Reading a nanobody interface with a viral tail protein

The target is a tail protein from a viral metagenome, possibly a single domain of it: MANYDVTKGAGAIAELDFNRMFCARIPIVVADIIASDATLTAAGKIAASDVIRLWDVPAMTVLYPCFAFLKIVTAGTAGGTVNVGIAGSTEMFSGVSIATANVIHSVEDSATWGTDNYGGYEFESTDTIDITFVADETVGSFILFIPGCTSD

The starting binder is a nanobody, numbered sequentially along its chain: QVQLQESGGGLVQAGGSLRLSCAASRSIAYVRSRNWYRQPPGMQRELVATIDRYDNTDYADSVKGRFTISRDRARNTVYLQMNSLKPEDTGVYYCNANGYDYKEKGYKDYWGQGTQVTVSS

Computed backbone of the complex, before any changes:
Amino acid sequence: MANYDVTKGAGAIAELDFNRMFCARIPIVVADIIASDATLTAAGKIAASDVIRLWDVPAMTVLYPCFAFLKIVTAGTAGGTVNVGIAGSTEMFSGVSIATANVIHSVEDSATWGTDNYGGYEFESTDTIDITFVADETVGSFILFIPGCTSD
Amino acid sequence: QVQLQESGGGLVQAGGSLRLSCAASRSIAYVRSRNWYRQPPGMQRELVATIDRYDNTDYADSVKGRFTISRDRARNTVYLQMNSLKPEDTGVYYCNANGYDYKEKGYKDYWGQGTQVTVSS
């Protein structure tokens, strides 16, 4: 067995491409969401099982759902929980509490941790990152962080 | 759960054109290919056209120059433009995607239910 080194010559030269890396920062303010839509304004709330589309992820983007985190800035309703995922699913968070301010959830806090823990996820097409509110909500503010890169 | 839905099939005279659409219900992870297959009456399903993740295309010899596969990534939809149709093009057309499924831990084929194309002479 032999080792071959092409680090200095023909065959391979690695390049760093920092223009591809990002971390999406997505603020989620319940009162502002209610005010932004005529149906939600009329109801005065985000109803249980309502899905809020937060971000249209561009095609040929790789997200790293396994490294997402959710900061609870101000508390939602006592006992309130959310799901966060792609197209209304739970790839990042399933049943994660929004009831306690100043908490940061990693994906290990998801009820489906160990079964739905995705590494990278390349989007062939534009699709959404969504938050689903499990119970009625009128209050609370959160920030979702999702690392990613472009793959084209 | 990923679902593929074909549309645009129907009855057309020989020499005519149809455009098939295949909408996916969500973006599929790490797509290797999006494909169109067809099943002529009494025959096995055959590959008609393919488009890879970089928009490189390939076609069955029987349709080259007449059919064009394309993709709209904003609408998560793949098309098959079929021109100069012949009675031999009659069959059920199926869209297919090959992509990664984290629950099954591997690459999986996703299939639509099919749309009928009938070319009369």

All structures and binding outcomes here come from computation, not experiment.

The binder's CDR1 lies along the target's Y121–F123 strand and adjoining loops. Binder R34 and framework R71 form salt bridges with target E124, while R53 in CDR2 pairs with target E122. Framework R73 and N76 hydrogen-bond around target S125, and CDR3 reaches the target's D116–G120 loop. This is our first working design, and every edit is to the binder.

1. Q: Is it correct that I28Y with Y30Q is predicted to outperform the working design? A: Incorrect; it underperforms badly. In CDR1, I28 only grazes the target, but Y30 packs against target G120, Y121 and E122. Glutamine removes that ring while tyrosine adds bulk at 28. No reliable pose emerges, and either edit could be responsible.

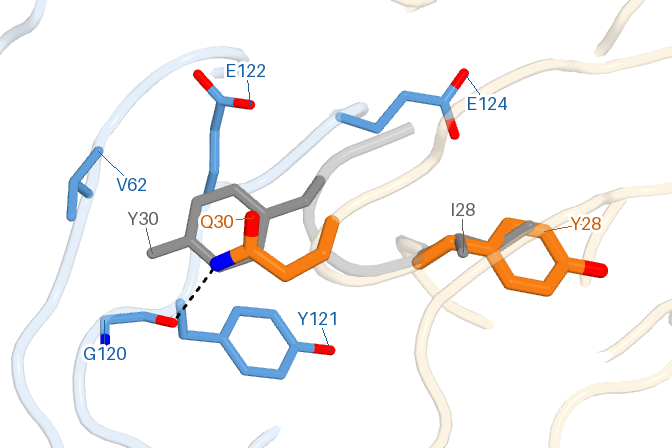
Y30Q and I28Y near target G120, Y121 and E122, with old side chains gray, new ones orange and target residues blue. These views use one predicted model apiece and draw its polar contacts as dashes; the text follows the consensus of the predictions, so the two can differ.

2. Q: Is predicted binding enhanced by R26F, S27T and R34S? A: No, greatly diminished, with no dependable placement. R26 and R34 form salt bridges with target E91 and E124, which neither phenylalanine nor serine can make. Losing positive charge against this acidic surface plausibly hurts, though threonine also adds a methyl at the closely packed position 27.

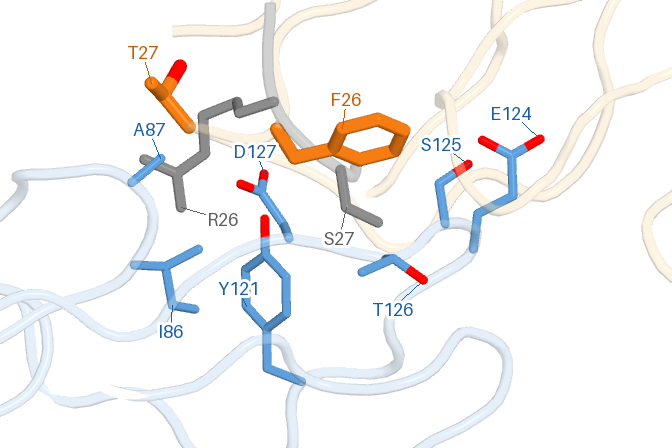
S27T and R26F overlaid on the earlier pose, near target I86, Y121 and D127.

3. Q: Could S27V, Y30H and Y102W boost predicted affinity? A: No, they likely reduce it sharply, and the pose becomes uncertain. S27 hydrogen-bonds to the backbone of target E124 and S125, which valine's side chain cannot do. The rings at 30 and at 102, beside target Y118, change too, so blame cannot be assigned.

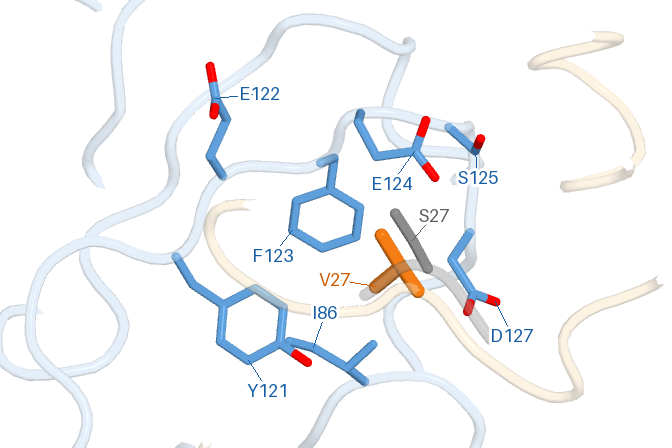
S27V near target F123, E124, S125 and D127.

4. Q: How do S27I, Y30K and K103Y classify: enhancing, reducing or neutral for predicted affinity? A: Strongly reducing. Isoleucine puts a branched hydrocarbon in serine's polar niche, lysine replaces the ring at 30, and tyrosine cannot keep the salt bridge from CDR3's K103 to target D116. The model finds no convincing arrangement.

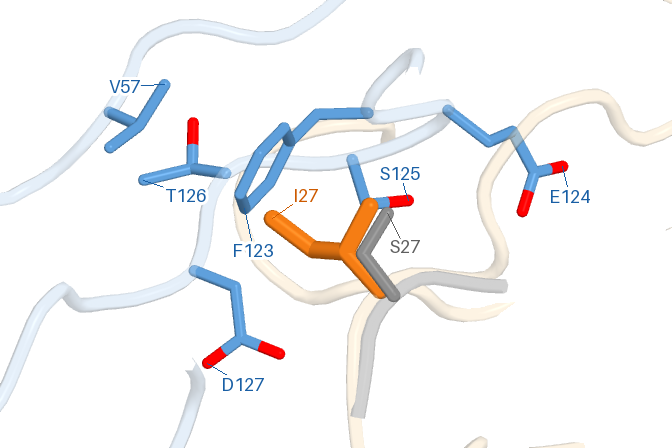
S27I overlaid on the earlier pose, near target F123, S125 and D127.

5. Q: Would S27N, Y102E and K103R be a step backward? A: Yes, predicted binding worsens greatly, and no pose is trustworthy. Arginine preserves the charge at 103, but glutamate brings a negative charge toward the loop carrying target D116. Asparagine, though polar, may be too large for the place S27 occupies.

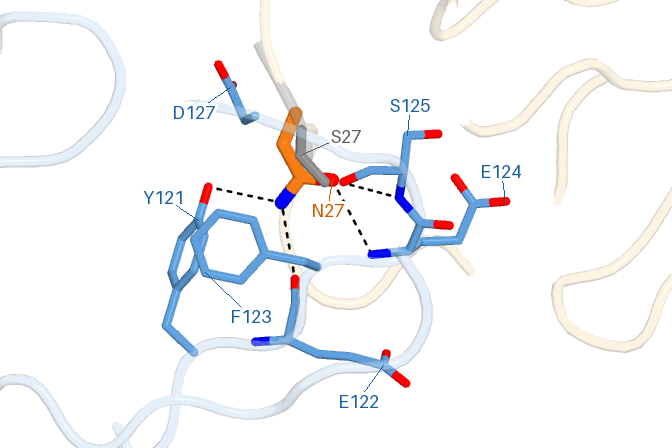
S27N near target E124, S125 and D127.

6. Q: Will S27A, Y30R and V31K let the binder engage more strongly? A: No, far less strongly in the prediction, with placement unresolved. Alanine removes serine's hydroxyl, arginine replaces a packing ring, and lysine replaces the compact V31 resting on target E124. Added positive charge is apparently not enough, even on an acidic patch.

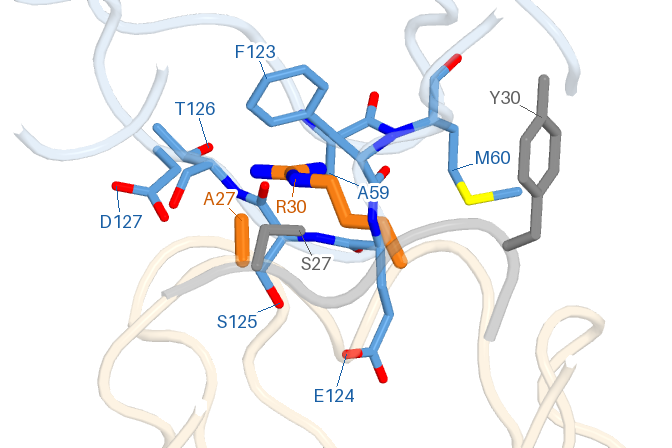
Y30R and S27A overlaid on the earlier pose, near target F123, E124 and S125.

7. Q: Is it correct that I28S, Y30F and V31R are predicted to beat the working design? A: Incorrect; they fall far short and yield no credible pose. Phenylalanine keeps the ring at 30 but lacks the hydroxyl that can bond to the backbone of target G120. Serine shrinks position 28, and R31 might crowd the arginines already around target E124.

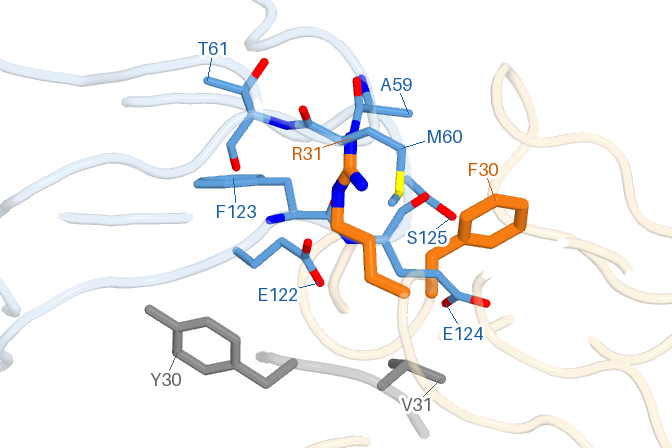
Y30F and V31R overlaid on the earlier pose, near target E122, F123 and E124.

8. Q: Is predicted binding enhanced by S27R, R53V and Y102R? A: No, heavily diminished, without a settled pose. Valine cannot keep R53's salt bridge to target E122. Long arginines replace both the small S27 and the ring against target Y118, so several contacts are put at risk together.

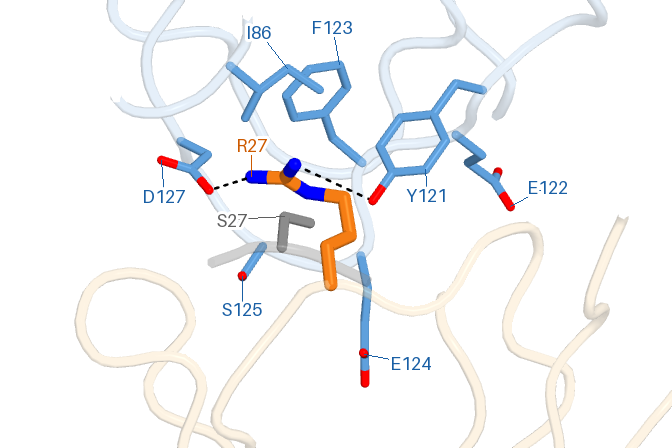
S27R near target F123, S125 and D127.

9. Q: Could A29N, Y30K and Y102F boost predicted affinity? A: Yes, they likely do. N29 still packs on target Y121, as alanine did, and adds a hydrogen bond to the backbone of target E122. K30 gives up the ring's packing but retains its hydrogen bonds to the backbone of target G120 and E122. F102 loses tyrosine's bond to target G120 yet packs more widely, from Y118 through Y121. No edit can claim sole credit, and all three enter the working design.

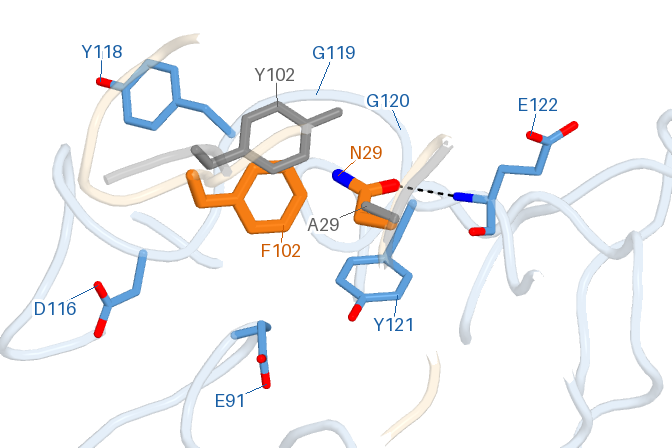
Y102F and A29N near target Y118, G120, Y121 and E122.

10. Q: How do N29A, K30Y and R32K classify for predicted affinity? A: Strongly reducing. Y30 regains its packing, but A29 loses the hydrogen bond to target E122, and F102 slips off target G119. Position 32 has no lasting target contact with either side chain. We might infer that the bond from N29 matters more than the ring at 30, although R32K could act indirectly.

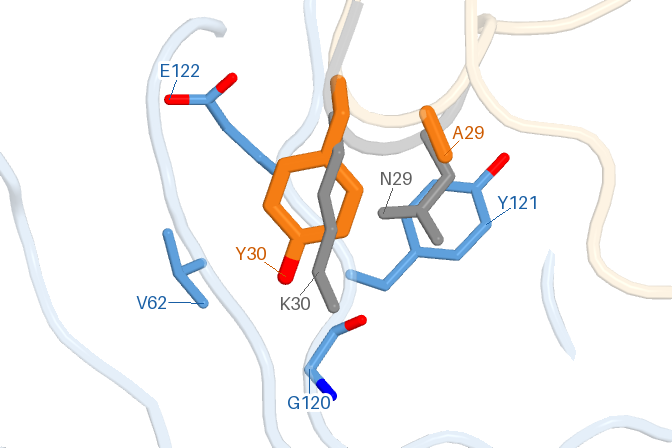
K30Y and N29A near target G120, Y121 and E122.

11. Q: Would I28H and K105H be a step backward? A: Yes, a large one in the prediction, leaving the pose in doubt. I28 only brushes the target, and K105 in CDR3 has no consistent contact, so the contacts do not explain this. Perhaps these residues support the binder's own loops.

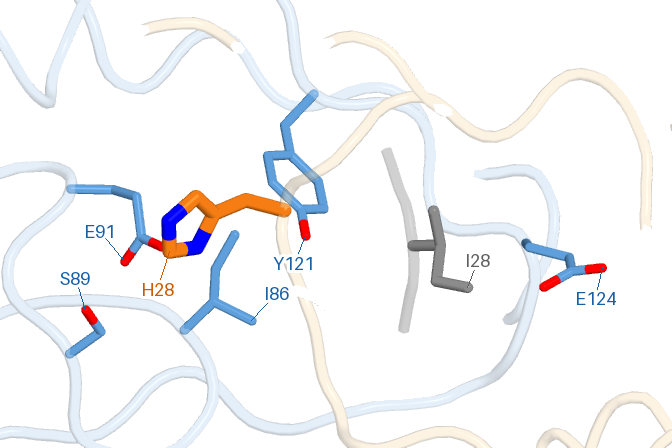
I28H overlaid on the earlier pose, near target I86, E91 and Y121.

12. Q: Will S27M and I28W let the binder engage more strongly? A: No, much less strongly by the model, which cannot place it reliably. Methionine removes the hydroxyl beside target E124 and S125, and tryptophan adds a large ring next door. Together they may overfill this close-fitting part of CDR1.

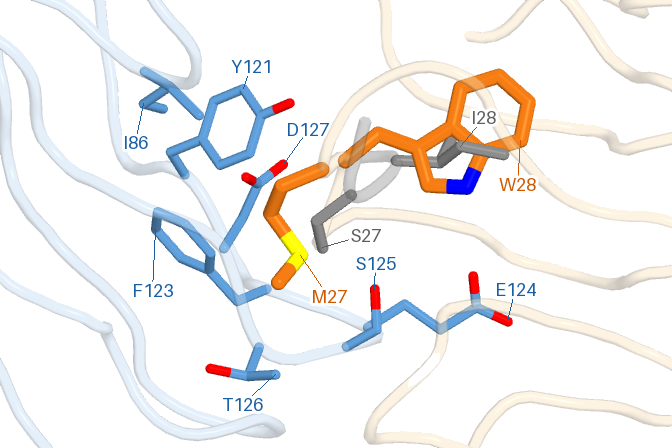
S27M and I28W overlaid on the earlier pose, near target Y121, S125 and D127.

13. Q: Is it correct that N29A, F102Y and K105G are predicted to outperform the working design? A: Incorrect; they trail far behind, with no clear pose. Alanine removes the amide that bonds to target E122, tyrosine restores a hydroxyl where F102 packs against the target's loop, and glycine may loosen CDR3.

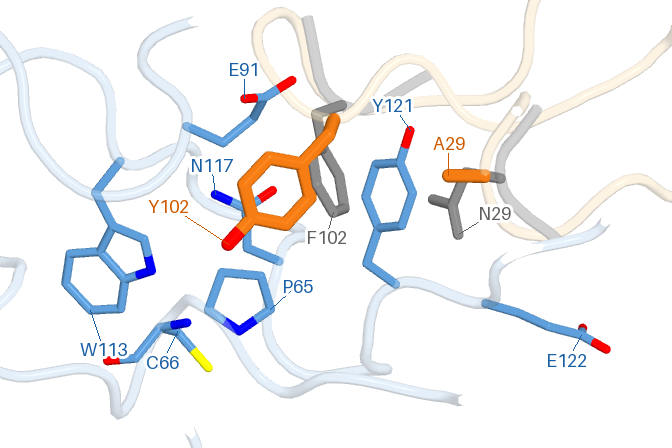
F102Y and N29A near target N117, Y121 and E122.

14. Q: Is predicted binding enhanced by R26K and F102N? A: Yes, enhanced. K26 keeps the salt bridge to target E91, trading arginine's contacts with target I86 and Y121 for packing on A87. N102 exchanges broad ring packing for a hydrogen bond to the backbone of target N117, while its own backbone bonds to target Y118; it packs on both. K30 loses its bond to target G120. A small polar side chain may suit this loop's backbone, but neither edit is tested alone. Both join the working design.

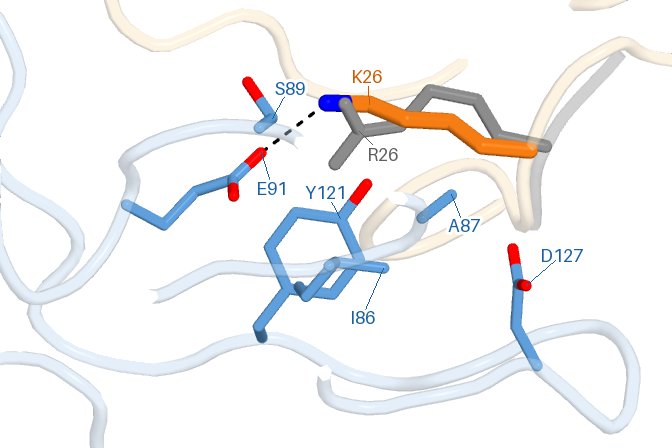
R26K near target A87, E91 and Y121.

15. Q: Could K26R, N29A and N102Y boost predicted affinity? A: No, they likely cut it steeply, and the pose is no longer secure. Arginine keeps the charge at 26, but the amides bonding to target E122 and N117 are gone. What remains is the starting sequence plus Y30K, suggesting that K30 alone does not account for the gains.

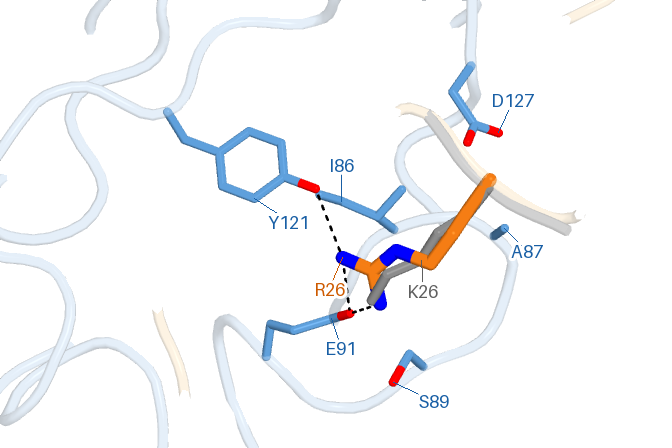
K26R near target I86, A87 and E91.

16. Q: How do N29G, K30L and N102I classify for predicted affinity? A: Strongly reducing, with no believable pose. Glycine drops N29's packing on target Y118 and Y121, and neither it nor isoleucine offers a hydrogen-bonding side chain. Leucine could keep the backbone pairing with target E122, but removes a positive charge nearby.

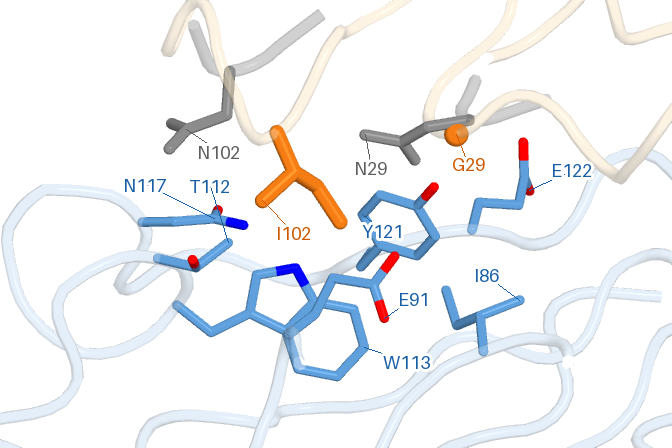
N102I and N29G near target N117, Y121 and E122.

The best design overall is design 14, carrying R26K, A29N, Y30K and Y102N. It is predicted to bind far better than the start, with moderate confidence in its interface: QVQLQESGGGLVQAGGSLRLSCAASKSINKVRSRNWYRQPPGMQRELVATIDRYDNTDYADSVKGRFTISRDRARNTVYLQMNSLKPEDTGVYYCNANGYDNKEKGYKDYWGQGTQVTVSS

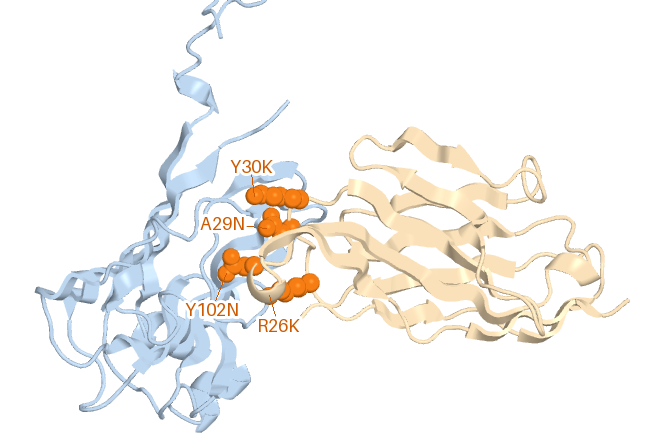
The final complex, with the target pale blue, the binder pale orange and side chains differing from the start as orange spheres.

So what does this target want? The predictions favor positive side chains facing its acids: binder K26 at target E91, R53 at E122, and R34 and R71 at E124. They also favor small polar residues that bond to its backbone: binder S27 at target E124 and S125, N29 at E122, and N102 at N117. Position 30 pairs with the target's strand through its backbone and needs no ring when N29 is present. Binder V31, R73 and N76 complete the interface around target E124 to T126.

Avoid replacing S27, I28 or N29, or stripping away salt bridges, since every design that does so is predicted to fare far worse. Those edits always come with others, so treat each position's preference as an inference.